Side-chain changes in a minibinder against an ABM domain-containing protein

The target is an ABM domain-containing protein from Actinomycetes.

Target sequence: MTVGFVAFHYPGPEHFEEFVGRVRTACEFVRTRPACLTAECWVTADGEAVVTTGRFESAEALKAAFAAARDSGVITERDEREHRPREFFTLLSR

Starting binder sequence: SLSVEETVEEVEKLVKEGRGSDAYEAAKRFYREHDGEAEKQIKLMEKLLELNLEYAYFVALVFLRKLVEEGKYSKKKYEEYEKTYKETFVN

Here is the predicted structure of the unmutated complex.
């Protein structure tokens, strides 16, 4: 079953553009993963958050892709440039 | 400013340490510092491909695609490397 994800990152203003660049690279890496349908990088219109969205063919593929991203170091569990905890949601189609 | 060889060594070390974001930044720094020097940019990226480390290979592809978009690198050659990446590292 196709699954979606959304993640919110709240980088401090002095790191915002640098952080956007790093998130875009993470999305590019995720797009290489098996069964990835989409992975996109956004910023909220108010400029407060960097957001990723995407879809995978299965929950297993989603989990494997993020494990690979963590193993490579393209994403990390915590980043000092973020002033609020990041948020991550797995999404189910209705 | 680091040479091609020094940048390859830095990227290799960072990738092997699981510091992929830092490895990307090292390659990006070289790419930006050598704007207008496509031969040096290409040399770096092709040497990164030769390391045969997944994330170094991935980083090289990111910048080779930019060089294709700039008209400085062969689209066909890039697509062959992209195919090799998927066959070698992605299952």
């Amino acid at each position: 079953m196709t699954v979606g994800f959304v993640a919110f990152h709240y980088p401090g203003p002095e790191h915002f553009e640098e952080f956007v660049g790093r998130v875009r690279t993470a999305c590019e890496f995720v797009r290489t993963r098996p069964a990835c349908l989409t992975a996109e990088c956004w910023v909220t219109a108010d400029g407060e958050a960097v957001v990723t969205t995407g879809r995978f063919e299965s929950a297993e593929a989603l989990k494997a892709a993020f494990a690979a991203a963590r193993d490579s170091g393209v994403i990390t569990e915590r980043d000092e440039r973020e002033h609020r905890p990041r948020e991550f949601f797995t999404l189910l189609s209705r | 400013s680091l040479s091609v060889e020094e940048t390859v060594e830095e990227v290799e070390k960072l990738v092997k340490e699981g510091r992929g974001s830092d490895a990307y930044e090292a390659a990006k720094r070289f790419y930006r510092e050598h704007d207008g020097e496509a031969e040096k940019q290409i040399k770096l990226m092709e040497k990164l491909l030769e390391l045969n480390l997944e994330y170094a290979y991935f980083v090289a592809l990111v910048f080779l695609r930019k060089l294709v978009e700039e008209g400085k690198y062969s689209k066909k050659k890039y697509e062959e490397y992209e195919k090799t990446y998927k066959e070698t590292f992605v299952n």

Nothing here was measured at the bench: all structures and effects on binding are computed predictions.

Problem. The starting binder is the first template, and any mutant that outperforms the template replaces it. Tell me whether E54A, in binder helix 4, affects binding to the target.

Solution. It seems to: predicted binding weakens greatly. In the template, E54 forms a salt bridge with target R33. Alanine has neither the charge nor the reach to do this, which probably explains the loss, although the mutant cannot be placed reliably on the target. The template keeps E54.

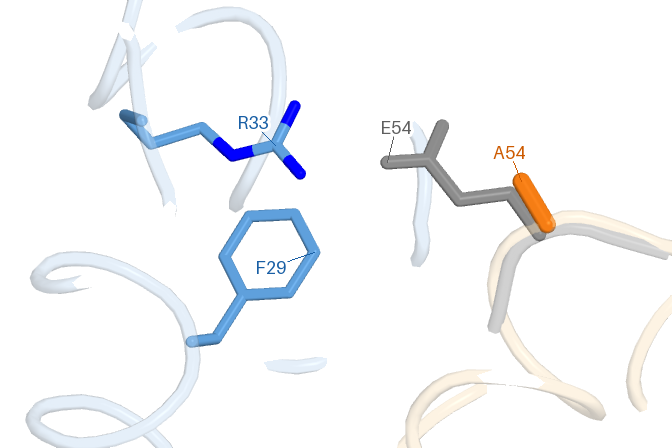
E54A beside target F29 and R33, with the old side chain in gray, the new one in orange and target residues in blue. Throughout, dashed lines are the polar contacts of just the one model drawn; the text follows the consensus of the predictions, so the two can differ.

Problem. Help me understand the effect of F58S, also in helix 4, on how well the binder recognises the target.

Solution. Recognition is predicted to suffer badly. The binder's F58 ring rests against target E28, F29 and T32. Small, polar serine is unlikely to cover that surface, and no dependable bound structure emerges. The change is dropped.

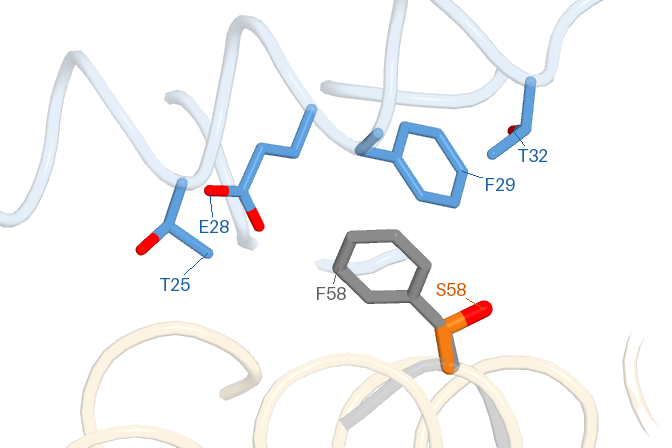
F58S laid onto the template's pose, with target T25, E28, F29 and T32.

Problem. Predict the direction in which E54G and Y55D, neighbours in helix 4, together shift affinity.

Solution. Downward; expected affinity drops steeply, and the mutant's placement is uncertain. Glycine removes the charge that pairs with target R33, while aspartate replaces a ring lying against target F29, S72 and V74 with a short acid ill suited to a largely nonpolar patch. Either change could be costly, and neither is kept.

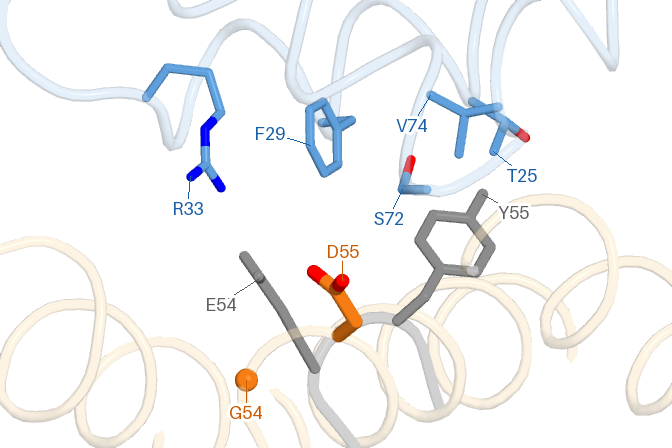
E54G and Y55D with target T25, F29, R33, S72 and V74.

Problem. Does F58L, in helix 4, affect how the binder binds?

Solution. Apparently so: modelled binding is far weaker, with no trustworthy arrangement of the complex. Leucine is hydrophobic like phenylalanine, so a greasy side chain alone seems insufficient. The surface formed by target E28, F29 and T32 may need the length and flat face of a ring. The template retains F58.

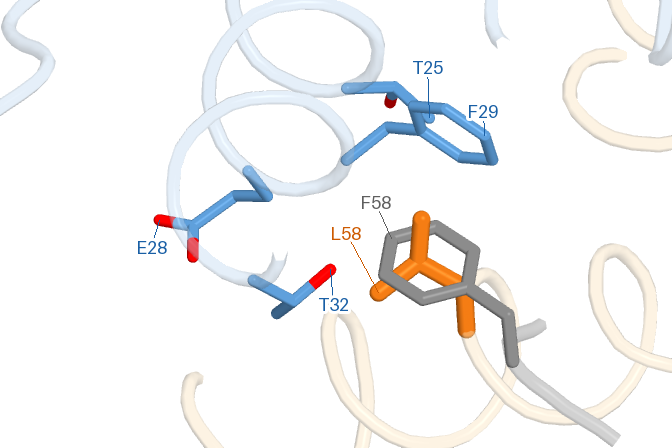
F58L with target T25, E28, F29 and T32.

Problem. What does Y24F, in helix 2, do to recognition of the target?

Solution. Predicted recognition improves greatly. Both rings lie against target T25, so the contacts do not explain the gain. One possibility is that the tyrosine hydroxyl gives up water on binding without finding a good partner in return. This mutant becomes the template.

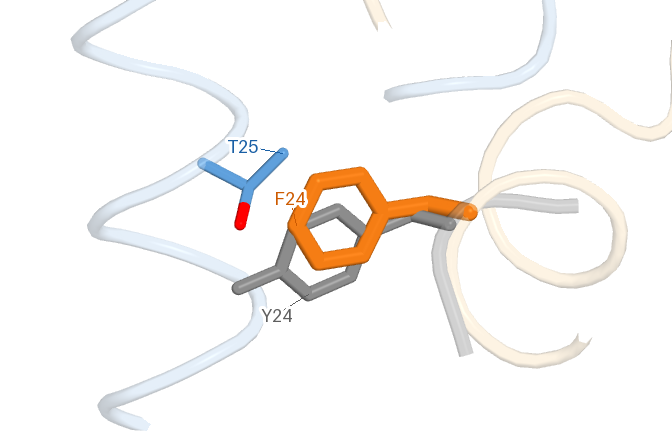
Y24F beside target T25.

Problem. In which direction do F24Y in helix 2 and Y85G in helix 5 move affinity?

Solution. Downward; computed affinity falls sharply, and the binding geometry is unresolved. F24Y undoes the favorable change beside target T25. Y85G removes a ring that leans on target T32 and hydrogen bonds to target R33, and glycine may also loosen the helix. The mutant amounts to the starting binder with Y85G alone, so the loss of a defined interface suggests that Y85 matters too. The template stands.

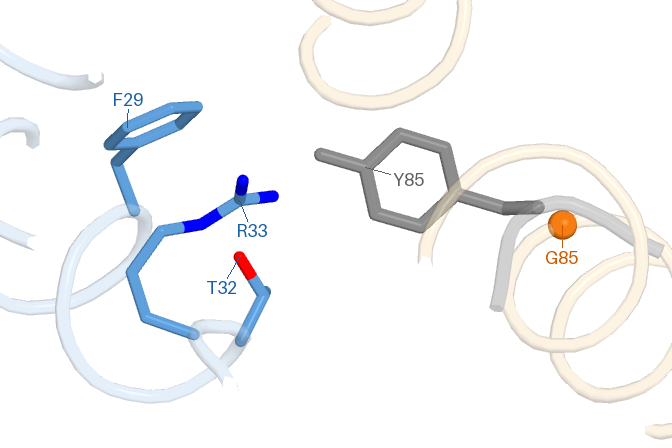
Y85G with target F29, T32 and R33.

Problem. Tell me whether R19K, in the loop before helix 2, and K86R, in helix 5, together affect binding.

Solution. They do not appear to: predicted binding is about the same. Binder residue 19 only grazes target S72 and G73 as either arginine or lysine, and residue 86 makes no lasting contact in either form. Both changes preserve a positive charge at positions that seem peripheral. Neither is carried forward.

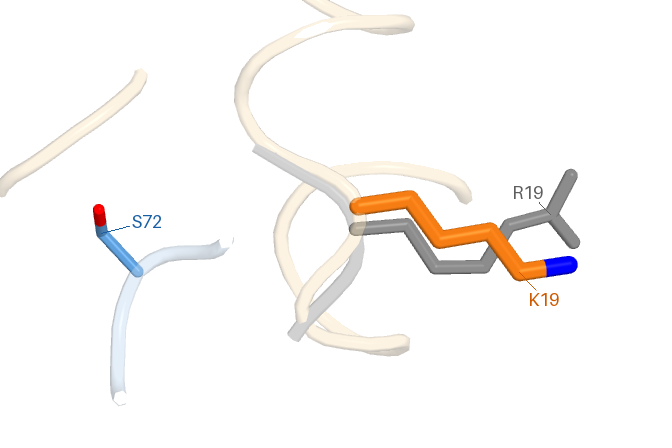
R19K beside target S72.

Problem. I wonder how G18S, in that same loop, and S21Q, in helix 2, influence recognition.

Solution. Recognition is expected to improve. Binder G18 only brushes the target, whereas S18 hydrogen bonds to the backbone of target D71. Binder S21 hydrogen bonds to target R22; the longer Q21 bonds to the backbones of target R22 and V74 and nestles against both residues, while keeping the main-chain bond to target G73. Both changes plausibly help by satisfying exposed backbone groups, but their shares cannot be separated. Both enter the template.

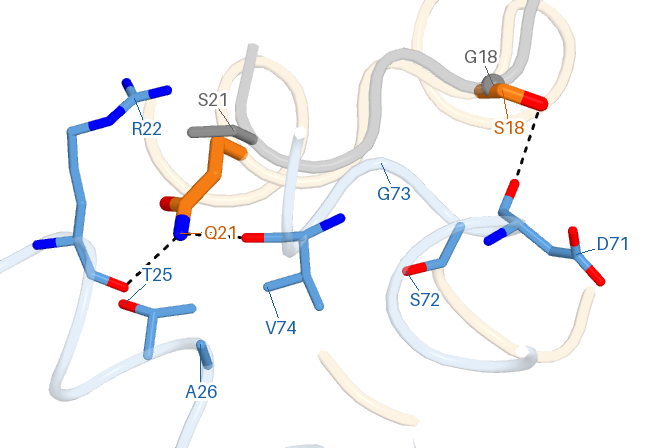
G18S and S21Q with target R22, T25, A26, D71, S72, G73 and V74.

Problem. Predict which way Q21P in helix 2 and Y55F in helix 4 together shift affinity.

Solution. Downward; modelled affinity drops a long way. Binder P21 still touches target R22 and V74, but the hydrogen bonds to their backbones vanish. So does the main-chain bond to target G73, as fits a residue with no amide hydrogen to donate. Binder F55 keeps tyrosine's contacts with target F29, S72 and V74. The contacts point toward proline as the cause, though this pair alone cannot establish that. The template is unchanged.

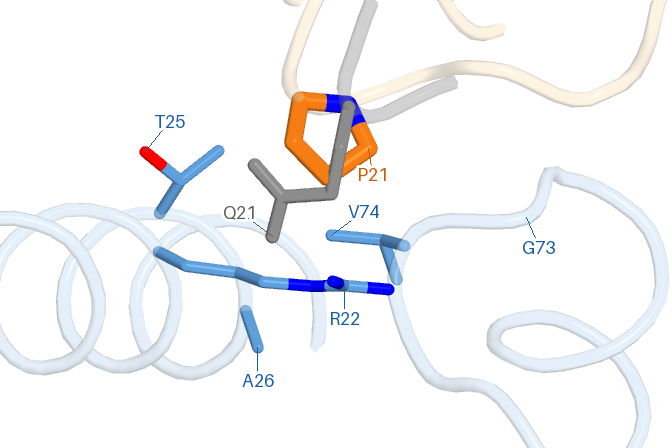
Q21P with target R22, T25, A26, G73 and V74.

Problem. Does Y55F on its own affect binding?

Solution. It seems to: predicted binding improves. The ring meets target F29, S72 and V74 with or without its hydroxyl, so no new contact accounts for the result. The nonpolar target F29 and V74 may simply prefer a less polar neighbour. Y55F joins the template, and the preceding mutant's loss can now reasonably be laid on Q21P.

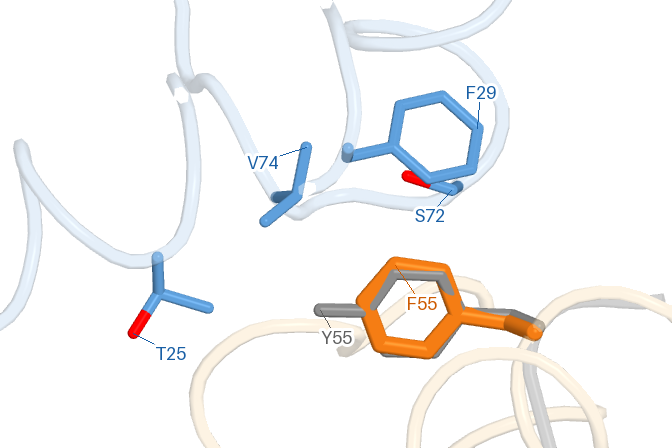
Y55F with target T25, F29, S72 and V74.

Problem. Help me understand what S18Y in the loop and F55W in helix 4 do to recognition.

Solution. Computed recognition suffers severely. Binder Y18 loses serine's hydrogen bond to the target D71 backbone and merely skims target D71, S72 and G73. Binder W55 still meets target F29 and V74, but trades contact with target S72 for T25, perhaps because the larger ring has to sit differently. The lost bond, the extra bulk or both could be responsible. Both changes are discarded.

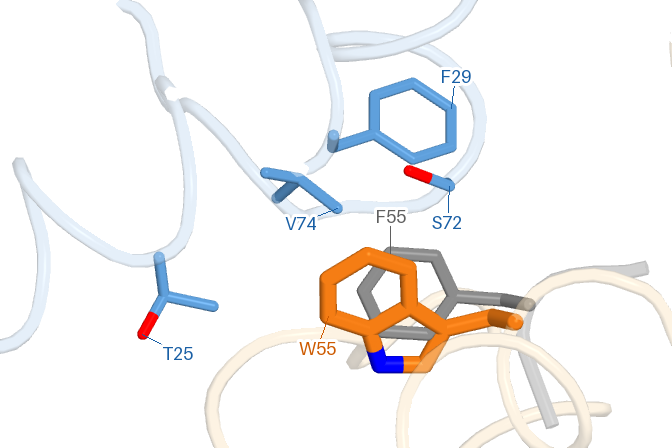
F55W with target T25, F29, S72 and V74.

Problem. Which way does F58N, in helix 4, shift affinity?

Solution. Downward; affinity is predicted to fall heavily. Binder N58 touches target F29 and T32 and hydrogen bonds to T32, but no longer reaches target E28. Elsewhere, binder Q21 loses its main-chain bond to target G73, binder Y85 leaves target T32, and binder V90 leaves target R33. Binder Q21 gains contact with target T25, and target E28 gains contact with binder F24 and a salt bridge to binder K66, yet these do not compensate. The F58 ring seems to set how the whole binder sits, and it stays.

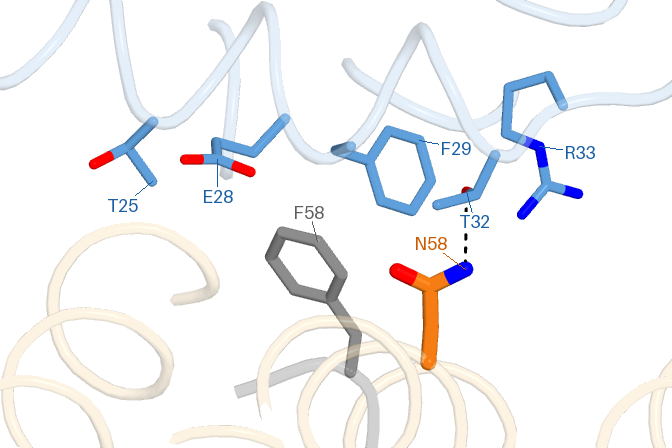
F58N with target T25, E28, F29, T32 and R33.

Problem. Tell me whether F55T, in helix 4, affects binding.

Solution. It appears to: expected binding weakens. Threonine loses the ring's contact with target F29 and only just reaches target S72 and V74. Binder Q21 picks up contact with target T25, but the short side chain at 55 probably leaves the nonpolar patch underfilled. The template keeps F55.

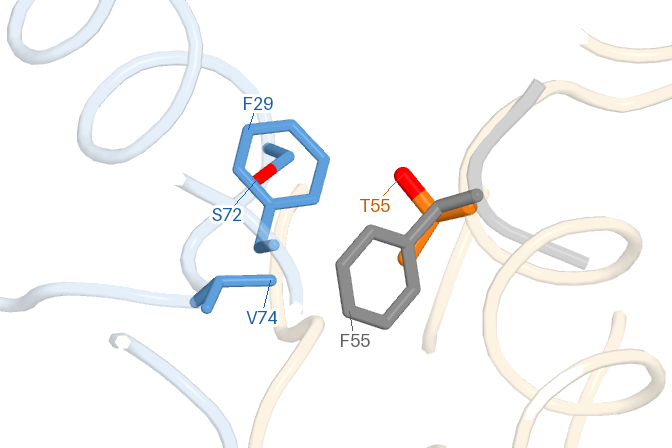
F55T with target F29, S72 and V74.

Problem. How well does the binder recognise the target with Q21Y in helix 2 and F58S in helix 4?

Solution. Far less well, according to the prediction. Binder Y21 keeps the main-chain bond to target G73 and lies against target R22 and T25, but gives up glutamine's side-chain hydrogen bonds and its contact with target V74. Binder S58 touches target F29 and hydrogen bonds to target R33, while losing target E28 and T32.

As with F58N, binder Y85 and V90 no longer rest against target T32 and R33, respectively. Binder F24 now meets target E28, and binder E25 hydrogen bonds to target T25. F58S is already very damaging alone in an earlier template, so the share due to Q21Y is unclear. Neither change is kept.

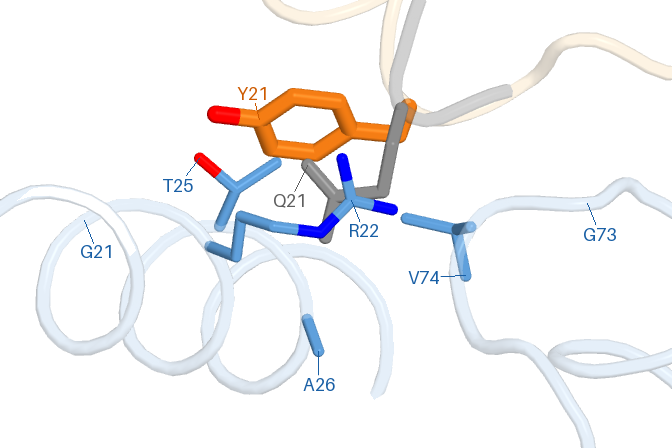
Q21Y with target G21, R22, T25, A26, G73 and V74.

Problem. Predict the direction in which Q21W, in helix 2, shifts affinity.

Solution. Downward; predicted affinity drops. Tryptophan lies against target R22 and T25 and preserves the main-chain bond to target G73. It loses contact with target V74 and the hydrogen bonds to the target R22 and V74 backbones, which suggests that aromatic bulk cannot replace a well-placed amide here. The template retains Q21.

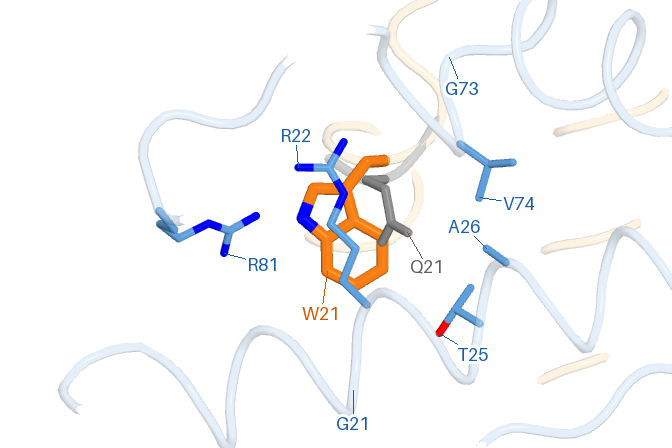
Q21W with target G21, R22, T25, A26, G73, V74 and R81.

Problem. Do S18K in the loop and L49I in helix 3 together affect binding?

Solution. They do not seem to: modelled binding is essentially unchanged. Binder K18 exchanges serine's hydrogen bond to the target D71 backbone for a salt bridge with the same residue, possibly an even trade. Binder residue 49 has no persistent target contact before or after. The template stays as it is.

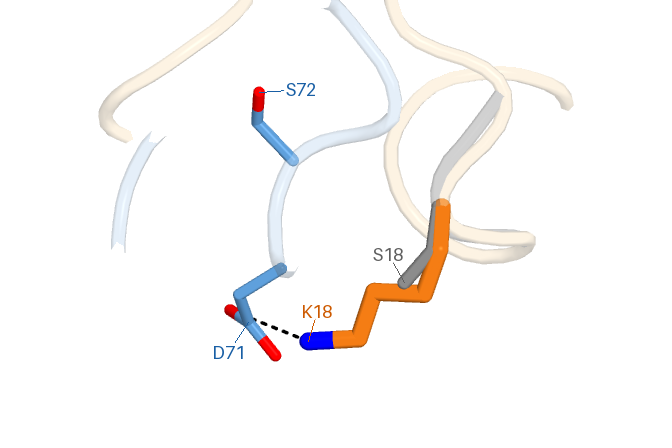
S18K with target D71 and S72.

The best design overall carries G18S, S21Q, Y24F and Y55F. It is predicted to bind far better than the starting binder, and its interface is modelled with confidence.

Final binder sequence: SLSVEETVEEVEKLVKESRGQDAFEAAKRFYREHDGEAEKQIKLMEKLLELNLEFAYFVALVFLRKLVEEGKYSKKKYEEYEKTYKETFVN

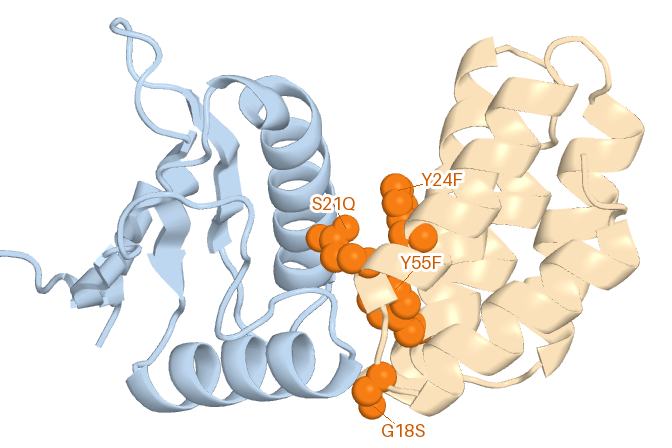
The whole final complex, with the target in pale blue, the binder in pale orange and the side chains that differ from the start as orange spheres.

Against this target, the predictions favor phenylalanine at binder positions 24, 55 and 58: F24 against target T25, F55 against target F29, S72 and V74, and F58 against target E28, F29 and T32. Beside these rings, they favor an acidic E54 paired with target R33 and, less directly, Y85 against target T32 and R33. Binder R65 forms a salt bridge with target E28, and binder V90 rests on target R33 and P34, though no mutant tests either.

Along the target's stretch from D71 to V74, the predictions favor hydrogen bonds to the backbone. The main chain of binder G20 and Q21 pairs with target S72 and G73, and the glutamine side chain reaches target R22 and V74. At binder position 18, serine or lysine appears able to engage target D71.

The predictions argue against removing the acid at binder position 54, restoring the hydroxyl at 24 or 55, shrinking 55 to threonine, placing tryptophan at 21, or replacing the ring at 58, even with leucine. Proline at 21 also looks harmful. Tyrosine at 18 or 21 and tryptophan or aspartate at 55 are suspect, though they appear only alongside other changes.